# Side-chain swaps in a nanobody against a Microvirga histidine kinase

The target was a histidine kinase from Microvirga, or possibly one domain of it: MTDSALAQTIKERIEAVKKVVNLLAQAGRGDDLHDLRVLLINTMGLLKRDPGTEAAVDDLYAAAAVLVKDASSGISPSARSLRILLSASDRFCSRLVAAVERIEPAEPEPRFKGLEAAYAVQLERFSLNADLDPVGQVA

The starting nanobody, numbered sequentially rather than by an antibody scheme, was: QLQLVESGGGLVQAGGSLRLSCTASGSALEMGWFRQGPGKEREFVASINAKNQKTYYVDSVKGRFTISRDNAKNTLYLQMNSLKSEDTAVYYCAARQVVHRIWWEHWGKGTRVTVSS

Backbone model:
């Protein structure tokens, strides 16, 4: 798979994850949890090993599983459970965005080649994304 | 170090059946099958959880493939029925030993399945 095709596939997976998470947040259905699991497994297969991303995907699935377990027992999702799910989704998707940006840098236009000011601005944007550094909590 | 060795791949006609095996050198929390077709990304096929025996299948194989495990032999099976040309792929056995993980730690080298029309 080419780098451009890989980056495009990861972008599509980001949107698919957000869509399934929104469905889970609405109803907590087991079929959506199954769809999420398959989606996450296949998405992780596209990525180089990275403990921060691996922790983030596990957190997302665990949050989704709790919400679905509660729904199957007749318990409506709490505001806390929904917040945990959406936060885990955001953290995981941010890891995928960072993976895309390592493959396709944010400034693709060659006309800016040689402009130090434009390069400095681009570095600041990448530095902001790099502030998503994992704390290293994967055992 | 958990080791996984696949076998049972080969050439089969469309509509036919084939059974894949994967022998593990130790226990795992979950074992499964992935496949990679020509020019495609690796995709999940099926898995089985050793603790509760719950199985998962990708939609394209539901009703045609059956995953099972023989704990006495440390062997994972994939029974593949009603095979289609799109099932042509290298099939990989995979395992994970840590609870609640999505990503998979251990992989076999794969066994090739070719479905001819």
């Amino acid at each position: 798979m080419t780098d451009s095709a890989l980056a495009q596939t990861i972008k599509e997976r980001i949107e698919a994850v957000k869509k399934v998470v929104n469905l889970l947040a609405q109803a907590g259905r087991g079929d959506d949890l199954h769809d999420l699991r398959v989606l996450l497994i296949n998405t992780m297969g596209l990525l180089k090993r990275d403990p921060g991303t691996e922790a983030a995907v596990d957190d997302l699935y665990a949050a989704a599983a709790v919400l679905v377990k509660d729904a199957s027992s007749g318990i409506s999702p709490s505001a806390r459970s929904l917040r945990i799910l959406l936060s885990a989704s955001d953290r995981f998707c941010s890891r995928l965005v960072a993976a895309v940006e390592r493959i396709e840098p944010a400034e693709p236009e060659p006309r800016f080649k040689g402009l130090e000011a434009a390069y400095a601005v681009q570095l600041e944007r990448f530095s902001l994304n790099a502030d998503l550094d994992p704390v290293g909590q994967v055992a | 170090q958990l080791q996984l060795v696949e076998s049972g791949g080969g050439l089969v006609q469309a509509g036919g059946s084939l059974r894949l095996s994967c022998t593990a050198s130790g226990s795992a929390l979950e074992m499964g099958w992935f496949r990679q077709g020509p020019g495609k990304e690796r995709e999940f096929v099926a898995s089985i959880n050793a603790k509760n025996q719950k199985t998962y299948y990708v939609d394209s194989v539901k009703g045609r493939f059956t995953i099972s495990r023989d704990n006495a032999k440390n062997t994972l099976y994939l029974q593949m029925n009603s095979l289609k040309s799109e099932d042509t792929a290298v099939y990989y056995c995979a395992a994970r030993q840590v609870v609640h993980r999505i990503w998979w730690e251990h992989w076999g080298k794969g066994t090739r399945v070719t479905v001819s029309s």

All structures and binding outcomes here are computational predictions, and none has been measured.

The first mutant carried Tyr56Phe, at the end of the nanobody's second binding loop, CDR2, and the modelled interaction got stronger. The starting design could not be placed reliably on the target, whereas this one settled with Phe56 against the target's helical residues His34, Arg37 and Val38. Phenylalanine is tyrosine without the hydroxyl, so this patch may suit a ring with no polar tip. The swap was kept.

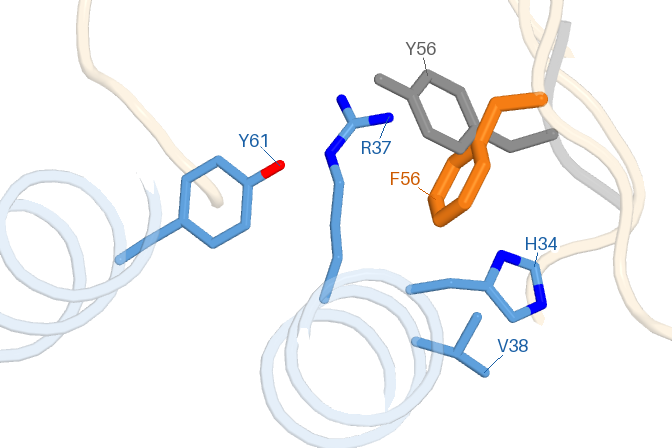
Tyr56Phe beside target His34, Arg37, Val38 and Tyr61, with the old side chain in gray, the new one in orange and target residues in blue. Dashes in these pictures mark polar contacts in a single prediction; the text goes by what most predictions agree on, which may be fewer bonds.

Ser47Thr, at the start of CDR2, was predicted to be very damaging relative to the best design so far. Ser47 had only grazed the target's Arg37, and with threonine there was no dependable binding arrangement. The extra methyl group may have crowded its neighbors, but so light a contact does not explain so large a loss.

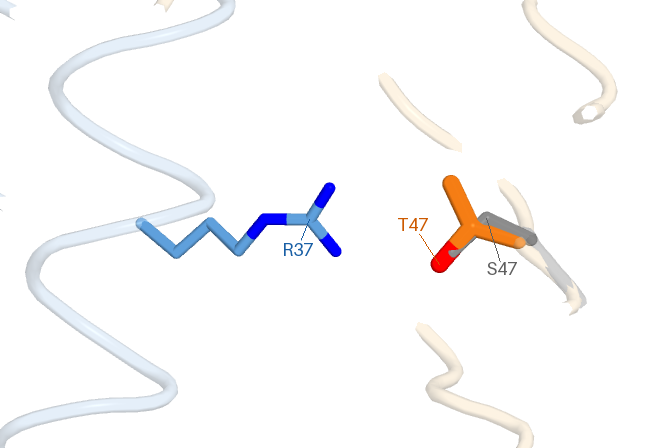
Ser47Thr near target Arg37, with the mutant laid onto the earlier design's pose.

The double mutant Phe56Arg/Trp103Lys was expected to be a much weaker binder. Trp103, in the third binding loop, CDR3, had rested against the target's Arg49 and Glu54. With both aromatic rings replaced by flexible, positive side chains, the nanobody's placement became uncertain. Repulsion from target Arg37 and Arg49 is plausible, though neither swap could be blamed alone.

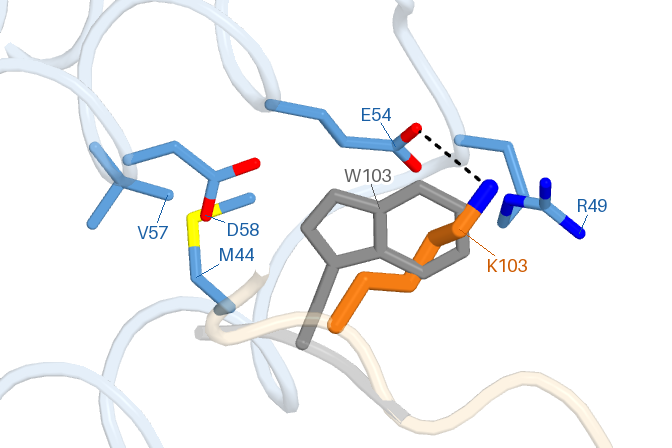
The Trp103Lys swap, with target Met44, Arg49 and Glu54.

Phe56Tyr/Trp103Phe kept both positions aromatic and was computed to be highly unfavorable. Again, no reliable complex emerged. The restored hydroxyl at position 56, the smaller ring at 103, or both could have been responsible.

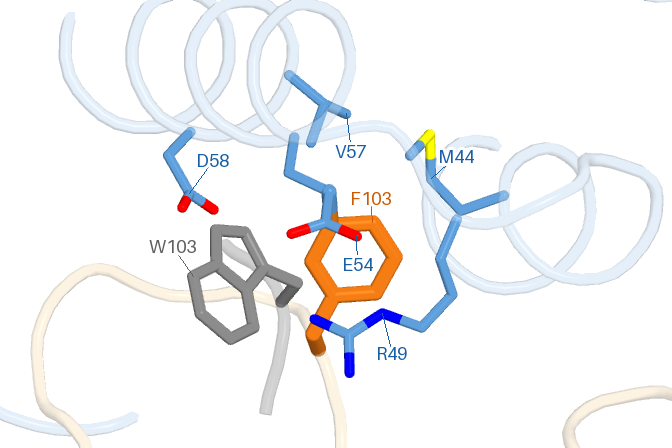
The Trp103Phe swap, with target Met44, Arg49 and Glu54.

With Arg101Ser/Ile102Phe in CDR3, the modelled interaction got much stronger. Arg101 had lain against the target's Asp58 but also close to its positive Arg49, while the small, neutral serine only brushed Glu54 and Asp58. Ile102 had touched target Arg37, Ile41, Val57 and Tyr61, and phenylalanine kept these while reaching Leu40 and Met44. Relief of charge repulsion and fuller coverage of a hydrophobic surface may both have helped. The pair was carried forward, despite losing position 102's backbone hydrogen bond to Asp58 and the contacts of nanobody Val58 with target Val38 and Trp103 with Glu54.

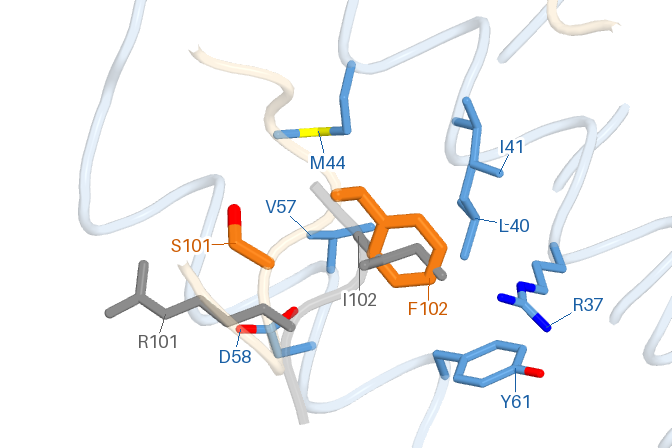
Arg101Ser/Ile102Phe among target Arg37, Leu40, Ile41, Met44, Val57, Asp58 and Tyr61.

Phe56Asn was predicted to be severely damaging. The short, polar asparagine only skimmed the target's His34 and Arg37 and lost Val38, suggesting that the ring's broad surface mattered. New contacts from nanobody Glu41 to target Leu46 and from nanobody Phe44 to Val38 did not compensate.

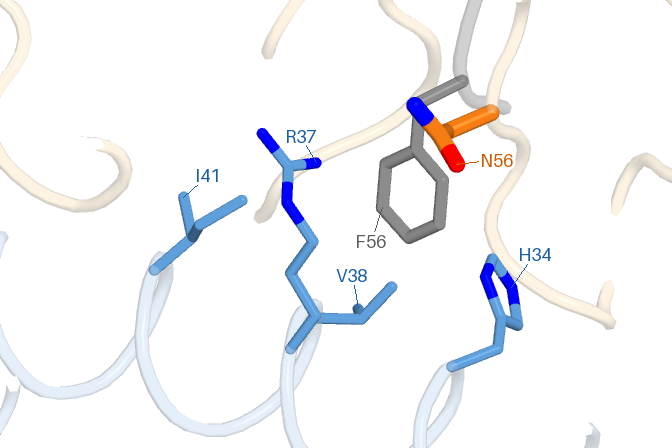
Phe56Asn beside target His34, Arg37 and Val38.

The Trp103Asp mutant was expected to be a weaker binder. In the best design so far, the tryptophan leaned on the target's Arg49 and Val138. Aspartate formed a salt bridge with Arg49, a loop residue, but also brought its negative charge near target Glu54. That repulsion and the loss of the large ring probably outweighed the new pairing.

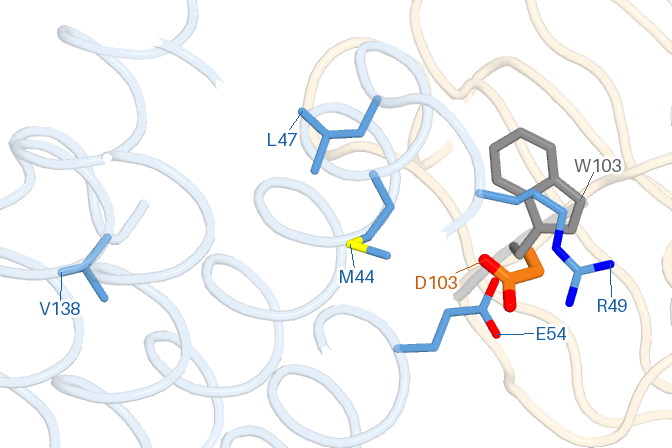
Trp103Asp with target Arg49, Glu54 and Val138.

Phe102Tyr was computed to be unfavorable. Tyrosine retained the target's Leu40, Ile41, Met44, Val57 and Tyr61 but lost Arg37. Elsewhere, nanobody Val58 regained target Val38 and Trp103 reached Met44. A hydroxyl is costly to bury without a partner, which may explain the poorer fit on this largely nonpolar surface.

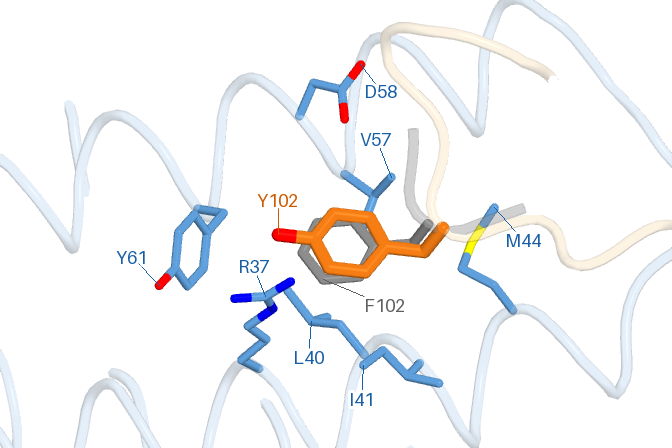
Phe102Tyr among target Arg37, Leu40, Ile41, Met44, Val57 and Tyr61.

Glu105Asp, near the end of CDR3, was predicted to be advantageous. Glutamate had made only glancing contact with the target's Arg49, and the shorter aspartate had no consistent target partner. Nearby, however, Trp103 regained its contact with target Glu54. The benefit may therefore have been indirect, through the way the loop sat. This mutant became the best design so far.

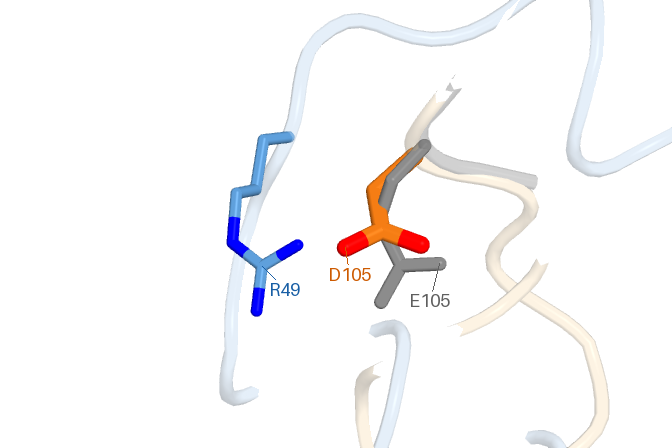
Glu105Asp with target Arg49.

The modelled interaction got weaker with Phe102Leu. Leucine still met the target's Leu40, Ile41, Val57 and Tyr61, but no longer Arg37. Being hydrophobic was apparently not enough, and a flat ring may span this site better than a smaller, branched chain.

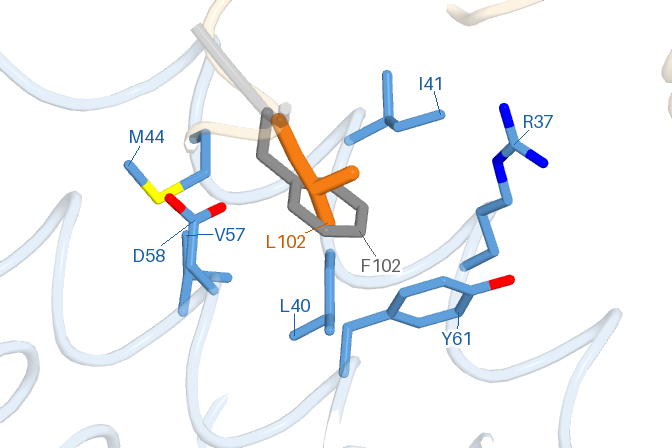
Phe102Leu among target Arg37, Leu40, Ile41, Val57 and Tyr61.

Phe56Trp was computed to be strongly unfavorable. The larger ring stayed against the target's His34 and Arg37 but gave up Val38, which nanobody Phe44 touched instead. Extra aromatic surface seemed to be of little use when its shape did not match the patch.

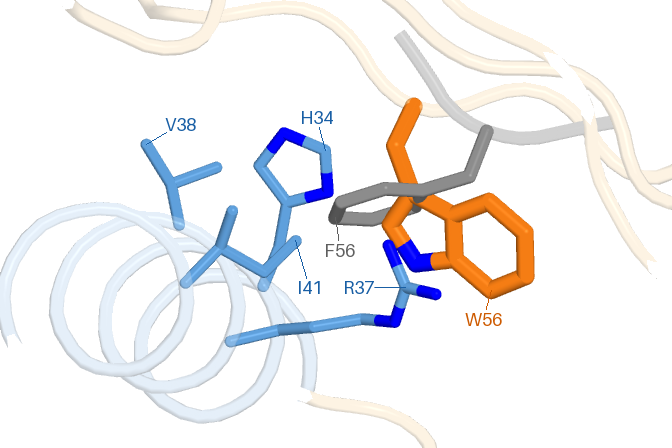
Phe56Trp beside target His34, Arg37 and Val38.

Phe56Tyr, a return to the starting residue, was expected to give a far weaker binder. Like tryptophan, tyrosine held on to target His34 and Arg37 and left Val38 to Phe44. The nanobody's Arg96 also came close to the like-charged Arg37. With no other swap involved, the loss traced to the hydroxyl, which perhaps shifted how the ring was seated.

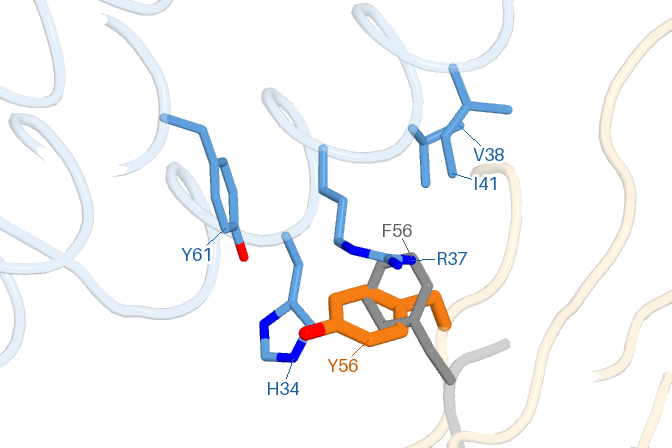
Phe56Tyr beside target His34, Arg37, Val38 and Tyr61.

Phe56Val was predicted to be damaging. Valine touched only Arg37 of the ring's former partners, while nanobody Phe44 picked up target Val38 and nanobody Asp59 hydrogen-bonded to target His34. The loss was milder than with tyrosine or tryptophan, possibly because a small nonpolar group is easier to accommodate here than a polar or oversized one.

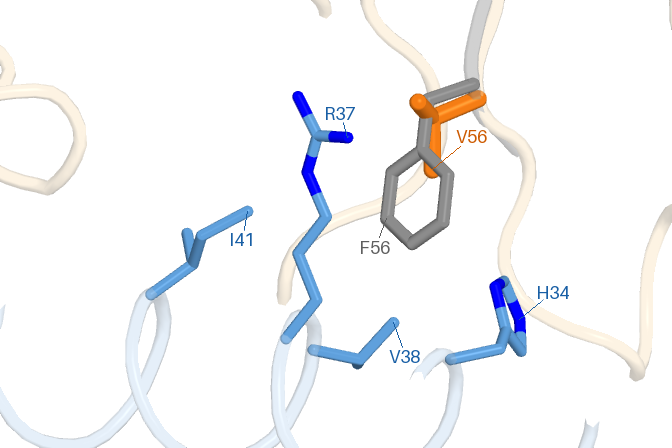
Phe56Val beside target His34, Arg37 and Val38.

Phe102Glu made the modelled interaction much weaker. Glutamate formed a salt bridge with the target's Arg37 and still touched Leu40 and Ile41, but lost Val57 and Tyr61. Nanobody His100 gained packing against target Asp58, while Arg96 moved near Arg37. As at position 103, a salt bridge appeared to be a poor trade for an aromatic ring.

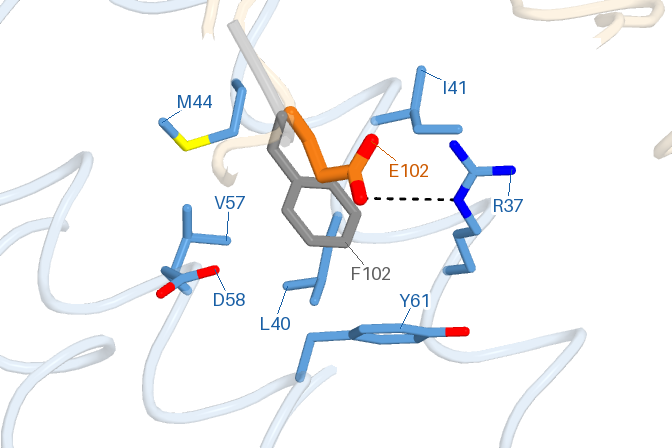
Phe102Glu among target Arg37, Leu40, Ile41, Val57 and Tyr61.

Phe56His/Phe102His was computed to be very unfavorable. His56 kept target His34 and Arg37, hydrogen-bonding to the latter, but lost Val38. His102 kept the hydrophobic patch and added Met44, but lost Arg37. Elsewhere, nanobody Phe44 met Val38, Lys62 met His34, and Arg96 again approached Arg37. Smaller, more polar rings seemed poor substitutes, although the cost could not be divided between them.

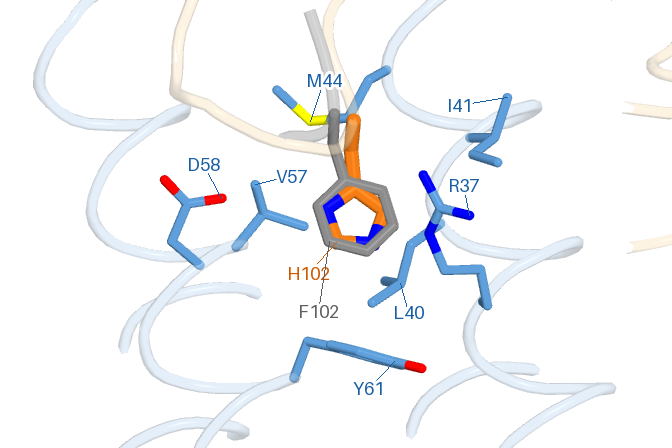
The Phe102His swap among target Arg37, Leu40, Ile41, Met44, Val57 and Tyr61.

The Ser47Lys mutant was expected to be a weaker binder. Lysine reached the target's Ile41, but placed a positive charge beside Arg37, which serine had scarcely touched. The salt bridge from nanobody Glu30 to Arg37 disappeared, as did His100's packing against target Glu54 and its hydrogen bond to Asp58. A new salt bridge from nanobody Asp105 to target Arg49 apparently could not offset these losses.

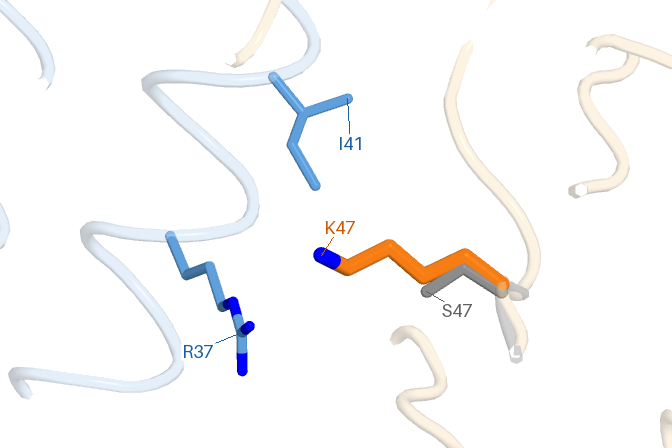
Ser47Lys with target Arg37 and Ile41.

The best design overall carried Tyr56Phe/Arg101Ser/Ile102Phe/Glu105Asp, had a confidently modelled interface, and was expected to be a much stronger binder than the start: QLQLVESGGGLVQAGGSLRLSCTASGSALEMGWFRQGPGKEREFVASINAKNQKTFYVDSVKGRFTISRDNAKNTLYLQMNSLKSEDTAVYYCAARQVVHSFWWDHWGKGTRVTVSS

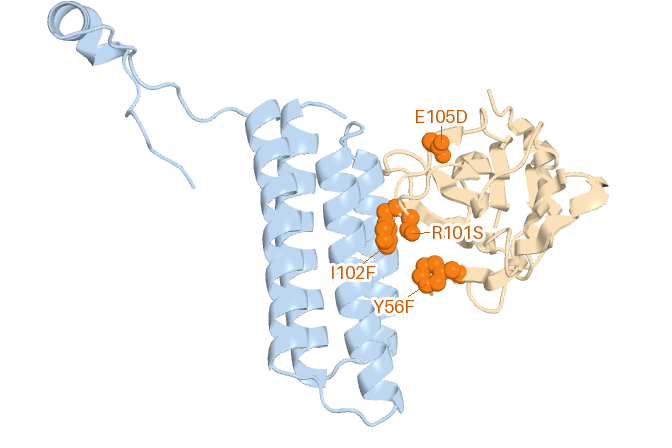
The final complex, with the target in pale blue, the nanobody in pale orange and side chains that differ from the start as orange spheres.

Taken together, the predictions favored a binder that laid phenylalanines against the target's helices: Phe56 on His34, Arg37 and Val38, and Phe102 on Arg37, Leu40, Ile41, Val57 and Tyr61. Every replacement at 56 that could be placed lost its contact with Val38. Trp103 added a broad ring against target Met44, Lys48, Arg49 and Glu54. The preferred CDR3 also had a short aspartate at 105 and a serine at 101, whose backbone hydrogen-bonded to target Asp58, though that serine's contribution was never isolated.

Around these, nanobody Phe34 and Phe44 covered target Ile41, His100 hydrogen-bonded to Asp58, and Glu30 and Glu41 formed salt bridges with target Arg37 and Arg13, respectively; these positions were not varied. The predictions favored keeping serine at 47 and avoiding added positive charge near the target's Arg37, a hydroxyl on the ring at 56 or 102, a larger ring at 56, and smaller or charged side chains in place of the aromatics at 56, 102 and 103.